# Editing a minibinder against a STAS/SEC14 domain-containing protein

The binder covered a surface made of a helix, the loop and strand that follow it, the C-terminal helix and neighboring loops. This site, on a STAS/SEC14 domain-containing protein from Eubacteriales, mixes hydrophobic side chains with charged groups and exposed backbone.

Target sequence: MELIHTINKPEGYCGIIKGRNILKSAGVGVWKPEYVEDLIKNLLELAKNFQGEDFAYIADPSNMSPILSKETSAAFTKLHSVLGKAGCKAVAFLDGNTAAMKLQSQKHQNLSEVKEMLVLHFKTEEEALNWLGEMGI

Starting minibinder, 91 residues: SELRRLIRKARRLLRRIDRVKAKIRRVIAKIDANGGPDPDSRPPFNRLQRQVNKLYLEYFFVDKRIRRLKRELFRASGGSGGSPELRALLQ

Predicted structure:
Amino acid sequence: MELIHTINKPEGYCGIIKGRNILKSAGVGVWKPEYVEDLIKNLLELAKNFQGEDFAYIADPSNMSPILSKETSAAFTKLHSVLGKAGCKAVAFLDGNTAAMKLQSQKHQNLSEVKEMLVLHFKTEEEALNWLGEMGI
Amino acid sequence: SELRRLIRKARRLLRRIDRVKAKIRRVIAKIDANGGPDPDSRPPFNRLQRQVNKLYLEYFFVDKRIRRLKRELFRASGGSGGSPELRALLQ
């Protein structure tokens, strides 16, 4: 998989999966709410490349601390709301489908304002990309 | 009309999604009250999450078909949107 328009920070990176309407980000370490706010801004800017078409988002939290402050958790809830409103149809987490990570990500989705965005979990990016291709993304 | 039928189906799916999400929120509240996930909360959470994901996926394809049909009807109208009734439906 190749990323284009990549934005690199010490706390992680984001970009576009080349040839697909798919955003990807990966986080590193203990995340603060301002990192999430910056990620939201960058993902929305990257999504302009899709020109209003349906798109999806792959999130790799595997190198992040699973313990989130209340403020960081609230910022992730905001991320789900913002992406869904922008046309994101699915979020695919590369978290190995563990029970703890599933509950955390689903909590963010279910507390968000978005009603029509899927949240899915996969072990590998290849699995996520294949599944999103079956949605036509 | 096919477009009206699909729009009604999409609305029903969204209402069903809302009901399942309300159940999920209650399970999440219990998990939070208990200080985290517990074995008794996992099966109902997993069942509800599978249920809502199925509904979201169905909604996605219905909505996609609605959007395609709206584009086709708009093209067939010469790009004007046609009659007031058609324009309202294409909204």

The binder faced the target with two helices. Helix 1 ran along target residues Leu103, Lys107, Asn110 and Lys115, while helix 2 reached from Leu103 and Gln106 across Leu118 to Met135, Lys89 and Asp54. All structures and changes in binding described here were predicted by a computational model, and none was measured. Each round edited the best design so far, called the current lead, and was compared with it.

## Round 1: K21R

With K21R in helix 1, the modelled interface improved. Binder Lys21 had rested against target Asn110 and hydrogen-bonded to the backbone of Val114. Arg21 kept those contacts, added hydrogen bonds to the backbone of Gln109, Asn110 and Ser112, and lay against Lys115. Binder Leu14 and Ile17 also met Lys115, and Arg25 met Leu111. Arginine's broad guanidinium group can donate to several carbonyls at once, which probably suited the place where the target helix ends and the loop begins. The edit was carried forward.

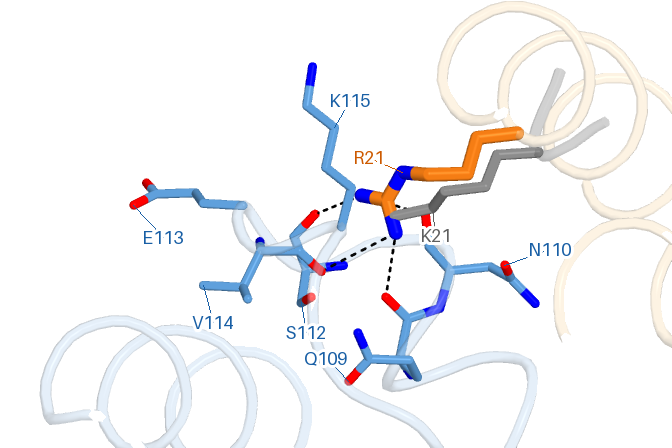
K21R, with the old side chain in gray, the new one in orange, and target residues Gln109 to Lys115 in blue. Only one of the repeated predictions is pictured each time, with dashes for its possible hydrogen bonds; only those that persist from model to model count as bonds in the text.

## Round 2: D63A

D63A, in helix 2, came out behind in the prediction and was dropped. Binder Asp63 had only grazed target Lys89, and Ala63 made no consistent contact. Even without a salt bridge, a negative charge may have helped here by offsetting the positive charges of Lys89 and the binder's nearby Arg67.

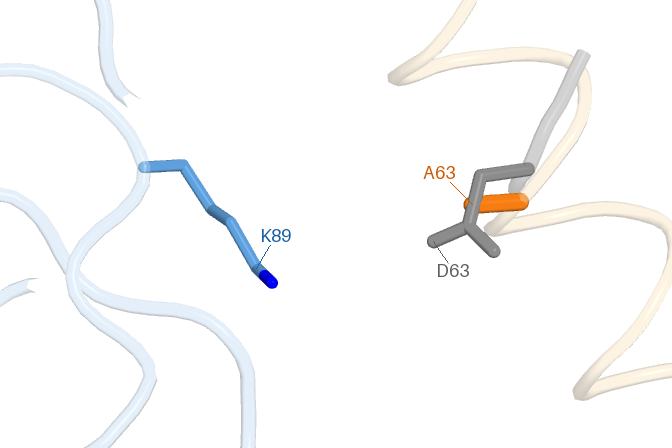
D63A, shown with target Lys89.

## Round 3: R67K

The helix 2 edit R67K ranked far worse and was not kept. Binder Arg67 had formed a salt bridge with target Asp54 while sitting close to the like charge of Lys89. Lys67 lost the bridge but remained near Lys89. The shorter lysine apparently retained the repulsion without the compensating attraction, so positive charge alone was not enough.

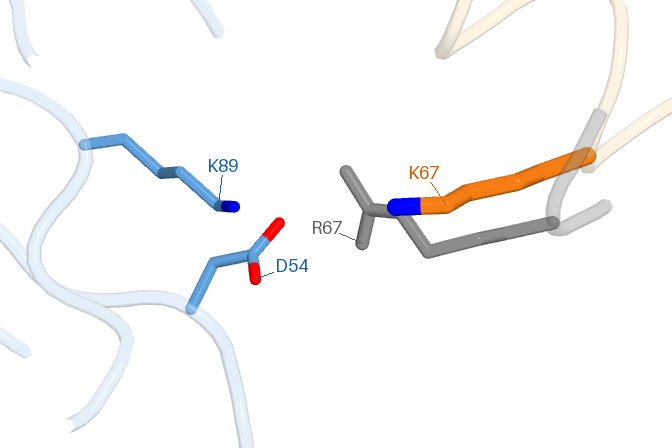
R67K, shown with target Asp54 and Lys89.

## Round 4: I7V

I7V left the predicted ranking essentially unchanged, and the current lead stood. Neither side chain, early in helix 1, made a lasting contact with the target, so removing a methyl group probably mattered little. Elsewhere, binder Phe61 came against target Met135 with no evident benefit.

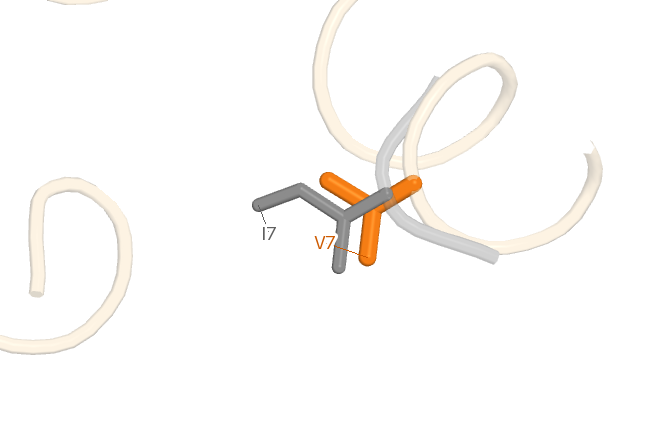
I7V, with no target residue near enough to be drawn.

## Round 5: S41T/R42L

The paired edit S41T/R42L came out ahead in the prediction and became the current lead. At the start of helix 2, binder Ser41 had been clear of the target and Arg42 had only brushed target Ala99. Neither Thr41 nor Leu42 engaged the target consistently. Binder Phe61 gained contact with Met135, but that had also happened in round 4 without an improvement. The contacts therefore did not explain the gain, and neither edit could be credited alone.

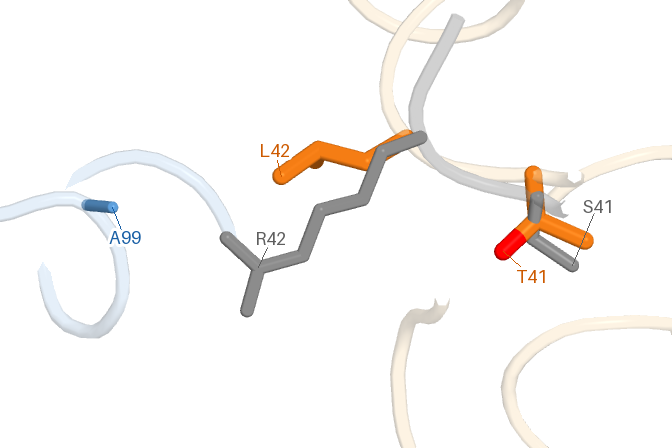
S41T/R42L, shown with target Ala99.

## Round 6: R25Q/F61L

Under R25Q/F61L, the modelled interface deteriorated sharply, and both edits were discarded. In helix 1, binder Arg25 had hydrogen-bonded to the backbone of target Asn110 and Ser112 and lain against Leu111, whereas Gln25 touched and bonded to Asn110 alone. In helix 2, Leu61 gave up the contact Phe61 had with Met135 and merely skimmed Glu134.

Binder Leu14, Ile17 and Asp18 also stopped packing against target Lys115. New hydrogen bonds, from binder Arg21 to the Lys115 backbone, Asn46 to Lys102 and Gln49 to Gln106, evidently did not compensate. Either shortened side chain could have caused the decline.

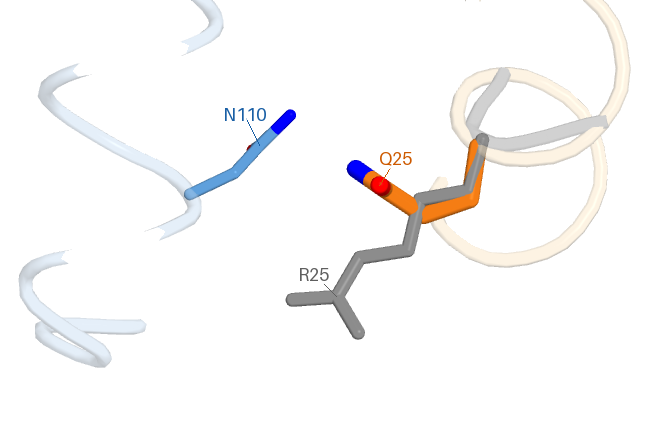
R25Q, shown with target Asn110 and with the old binder laid onto the new pose.

## Round 7: F60V

F60V ranked much worse, and the current lead was retained. Binder Phe60, in helix 2, had lain against target Lys89 and Met135. With valine there, the model could not place the binder reliably, so no new contacts could be assigned. A short, branched side chain probably could not replace the ring's coverage of the methionine and the lysine's hydrocarbon stem.

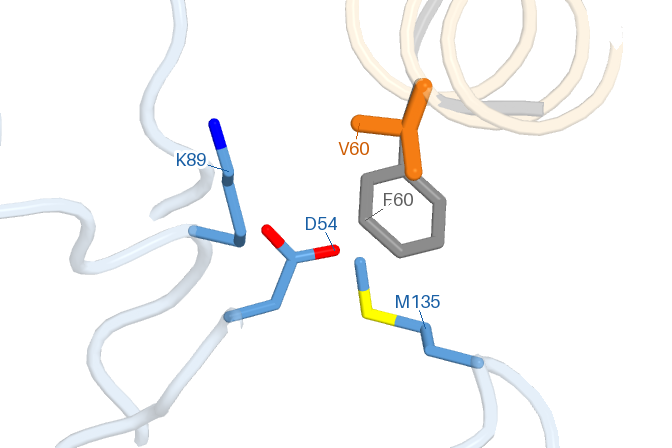
F60V, with the variant laid onto the earlier design's pose beside target Asp54, Lys89 and Met135.

## Round 8: K64Y

K64Y fell behind in the prediction and was set aside. From helix 2, binder Lys64 had donated a hydrogen bond to the backbone of target Met135, while Tyr64 found no stable partner. A flexible amine likely suited the exposed carbonyl at the end of the target's last helix better than a stiff aromatic side chain did.

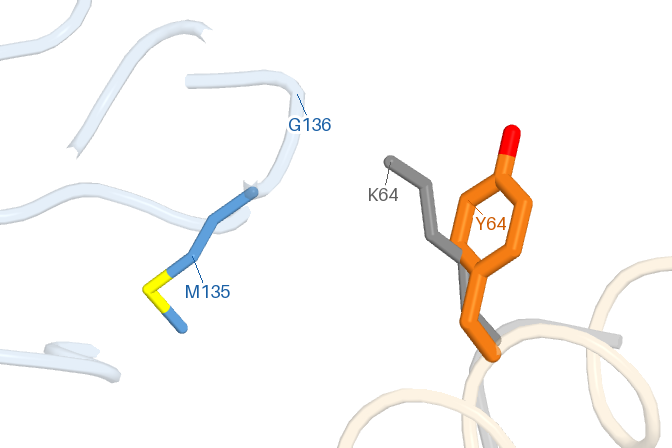
K64Y, shown with target Met135 and Gly136.

## Round 9: P37G

The modelled interface deteriorated greatly with P37G, which was not adopted. Binder Pro37, in the loop between the helices, had sat against target Leu103, and Gly37 hardly reached it. Farther away, binder Leu14 and Ile17 lost Lys115, and Arg21 lost its bond to the Ser112 backbone. Glycine removes both a nonpolar ring and a backbone restraint, so a looser loop may have disturbed the seating of helix 1.

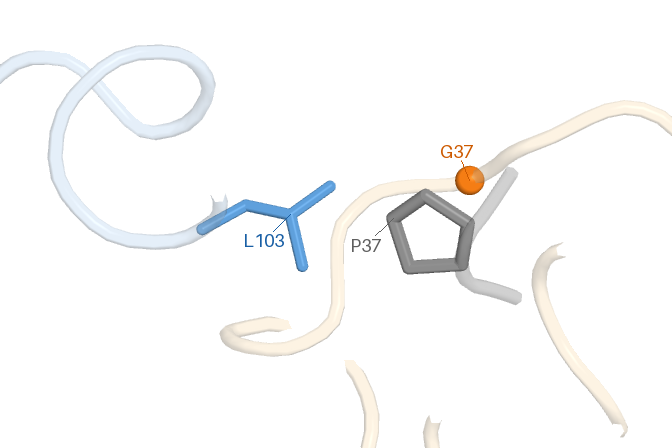
P37G, shown with target Leu103.

## Round 10: Y59L/F61L

Y59L/F61L, both in helix 2, came out far behind in the prediction, and neither was kept. Binder Leu59 still touched target Glu116, as Tyr59 had, but Leu61 lost the contact with Met135. Binder Asn53 left Leu118, Leu57 left Trp131, and Tyr56 lost a hydrogen bond to the Glu116 backbone while gaining contact with Lys115. This suggested that helix 2 had shifted on the hydrophobic patch. F61L had also been part of the large decline in round 6, but it was never tested alone.

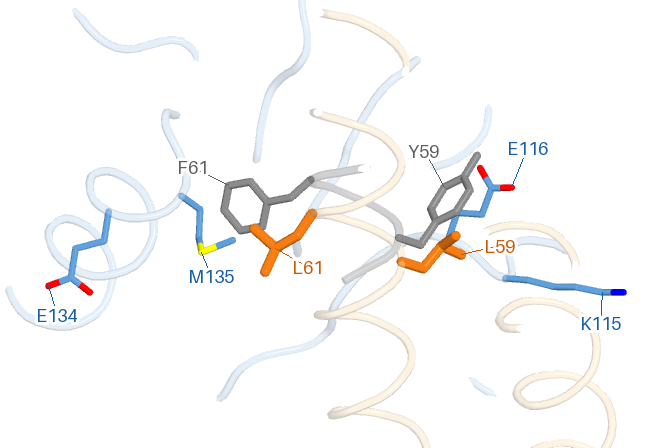
Y59L/F61L, shown with target Lys115, Glu116, Glu134 and Met135.

## Round 11: I24Q

I24Q, in helix 1, ranked worse and was dropped. Binder Ile24 had made nonpolar contact with target Asn110, and Gln24 hydrogen-bonded to it instead. The backbone of binder Arg21 also bonded to Asn110, and Ile28 moved against it. However, Arg25 lost its bonds to the Asn110 and Ser112 backbone, and Gln49 lost its bond to Asn110. The new polar group seemed to disrupt an existing network that was worth more.

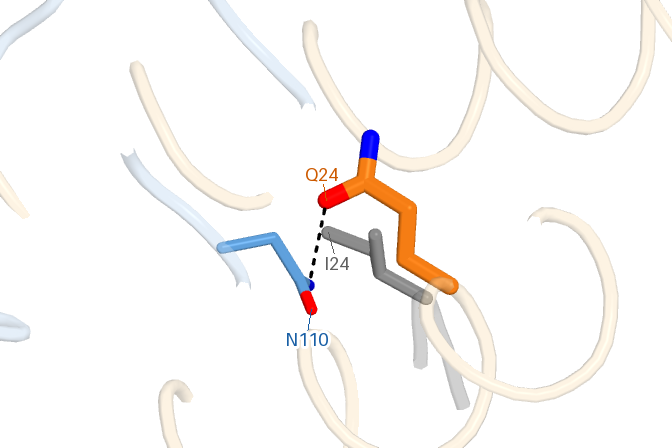
I24Q, shown with target Asn110.

## Round 12: I31M

With I31M, the modelled interface deteriorated, so the current lead stayed. Binder Ile31, late in helix 1, had only marginal contact with target Leu103 in that design, and the longer Met31 settled against it. Target Lys115 gained binder Tyr56 as a neighbor and lost Leu14. These changes did not clearly explain the decline, but closer contact with Leu103 brought no net benefit.

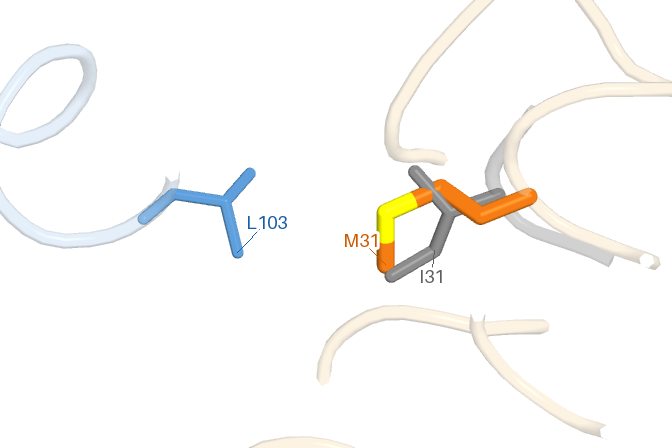
I31M, shown with target Leu103.

## Round 13: F60R

F60R ranked far worse and was not carried forward. Like Phe60, binder Arg60 lay against target Lys89 and Met135, and it added a salt bridge with Asp54 and a hydrogen bond to the Met135 backbone. Helix 1 rearranged: Arg21 exchanged its bond to the Gln109 backbone for bonds to the backbone of Lys115 and Met117, Ile24 met Gln106, and Leu14 and Ile17 left Lys115. Another positive charge beside Lys89 may have outweighed the new bonds. Together with F60V, the result suggested a preference for a large, uncharged side chain.

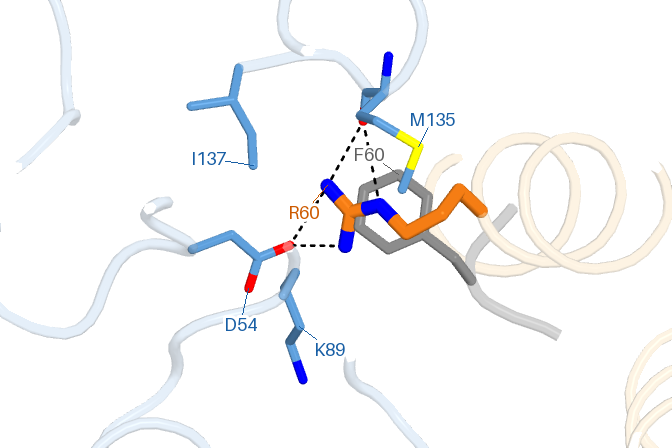
F60R, shown with target Asp54, Lys89, Met135 and Ile137.

## Round 14: R21M/F60L

R21M/F60L came out well behind in the prediction, by a large margin, and was discarded. No dependable bound arrangement emerged. Methionine could not supply the hydrogen bonds that binder Arg21 had made to the backbone of target Gln109, Ser112 and Val114, and leucine offered Lys89 and Met135 less surface than Phe60. Both losses were plausible causes, and their shares could not be separated.

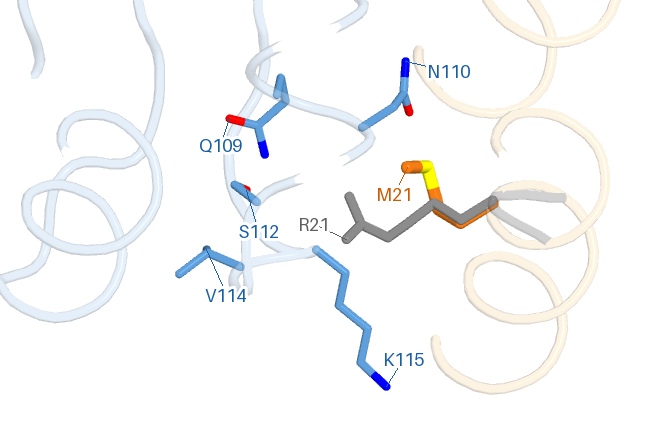
R21M, with the variant laid onto the earlier design's pose beside target Gln109, Asn110, Ser112, Val114 and Lys115.

## Round 15: F45V/F60R

The combination F45V/F60R also ranked far worse, leaving the current lead in place. Binder Phe45, early in helix 2, had covered target Leu103 and Gln106, while Phe60 had covered Lys89 and Met135. Without either ring, the binder's position became uncertain. F60R alone had been very unfavorable but still gave a defined complex, which hinted that Phe45 helped to seat the binder.

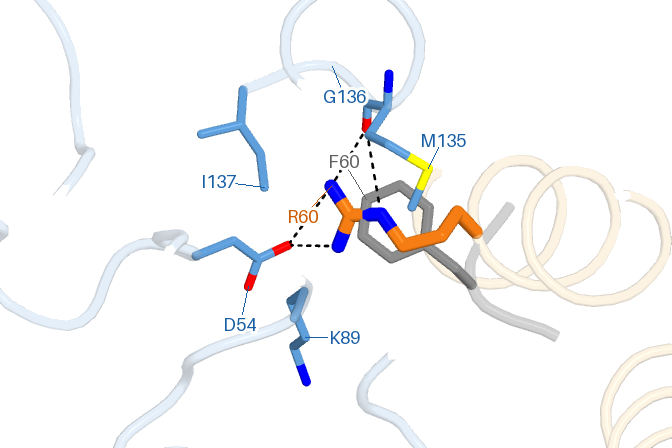
F60R, shown with target Asp54, Lys89, Met135, Gly136 and Ile137.

## Round 16: Y56Q

With Y56Q in helix 2, the modelled interface improved, and the variant became the current lead. Binder Tyr56 had hydrogen-bonded to the backbone of target Glu116 and lain against Glu116, Met117 and Leu118. Gln56 stayed against Glu116 and Leu118 but bonded to the backbone of Lys115 and Met117. Its compact amide can both donate and accept hydrogen bonds, and probably matched this exposed backbone better than the bulky phenol. The gain came even though binder Arg21 lost its bond to Val114.

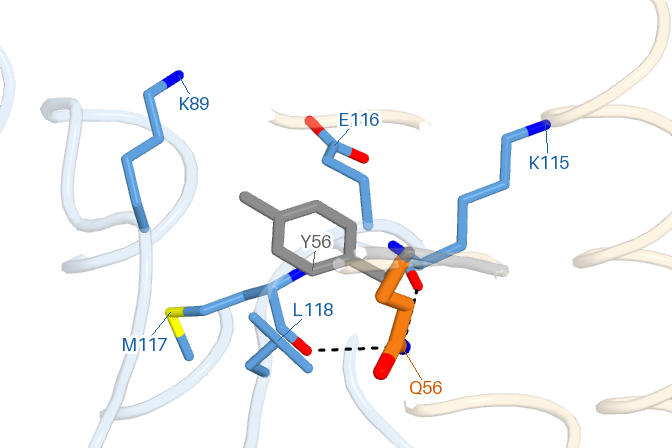
Y56Q, shown with target Lys89 and Lys115 to Leu118.

## Round 17: Q49H

Q49H, in helix 2, came out behind in the prediction and was not kept. Binder Gln49 had rested on target Gln106 and hydrogen-bonded to Asn110, whereas His49 lay against Lys102. Binder Arg25 came against Asn110 but lost Leu111 and its bonds to the Asn110 and Ser112 backbone. New contacts from binder Leu42 to Ala99 and Phe45 to Lys102 did not make up for this. As in round 11, disturbing the network around Asn110 was the likely cost.

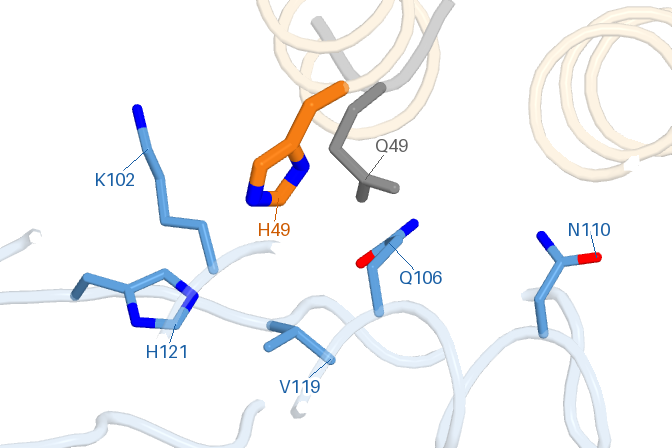
Q49H, shown with target Lys102, Gln106, Asn110, Val119 and His121.

## Round 18: F45W

F45W came out roughly level in the prediction and did not replace the current lead. Binder Trp45 covered target Leu103 and Gln106 as Phe45 had and added a hydrogen bond to Gln106, while binder Ile28 gained contact with Leu111. The position appeared to accommodate a larger aromatic ring without profiting from it.

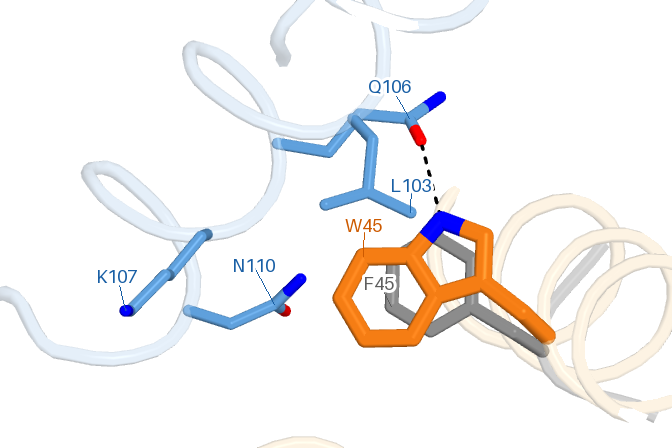
F45W, shown with target Leu103, Gln106, Lys107 and Asn110.

## The combined edits: K21R/S41T/R42L/Y56Q

The best design overall was that of round 16. It ranked far better than the starting design, and its interface was predicted with confidence.

Final sequence: SELRRLIRKARRLLRRIDRVRAKIRRVIAKIDANGGPDPDTLPPFNRLQRQVNKLQLEYFFVDKRIRRLKRELFRASGGSGGSPELRALLQ

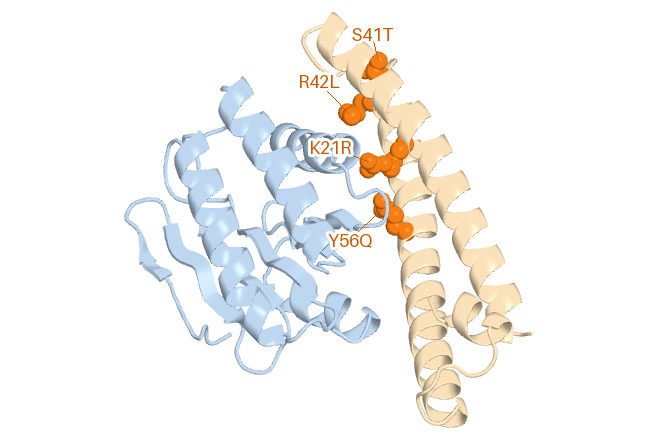
The whole final complex, with the target in pale blue, the binder in pale orange, and side chains that differ from the start as orange spheres.

## What the predictions favored

The predictions favored side chains that could hydrogen-bond to the target's exposed backbone from Gln109 to Met117. Binder Arg21 and Gln56 each did this better than the residue they replaced, and Arg25 contributed as well. Around target Asn110, the preferred arrangement paired nonpolar Ile24 with the amide of Gln49.

Nonpolar contacts flanked this region. Binder Pro37 and an aromatic ring at position 45 covered target Leu103, Leu57 met Leu118, Trp131 and Met135, and Phe60 lay between Lys89 and Met135. Phe61 also touched Met135, though its own contribution was never isolated. Among charged residues, the model preferred Arg67 for reaching target Asp54, Lys64 near the end of the target's last helix, and Asp63 near Lys89. Salt bridges from binder Asp18 to Lys115 and Asp32 to Lys107 were present at the start and the end but went untested.

The predictions argued against a small or positively charged residue at binder position 60, glycine at 37, lysine at 67, and edits that unsettled the bonds around target Asn110. Extra contacts at positions 24, 31 and 60 accompanied worse rankings, so a new contact was best judged alongside what it displaced.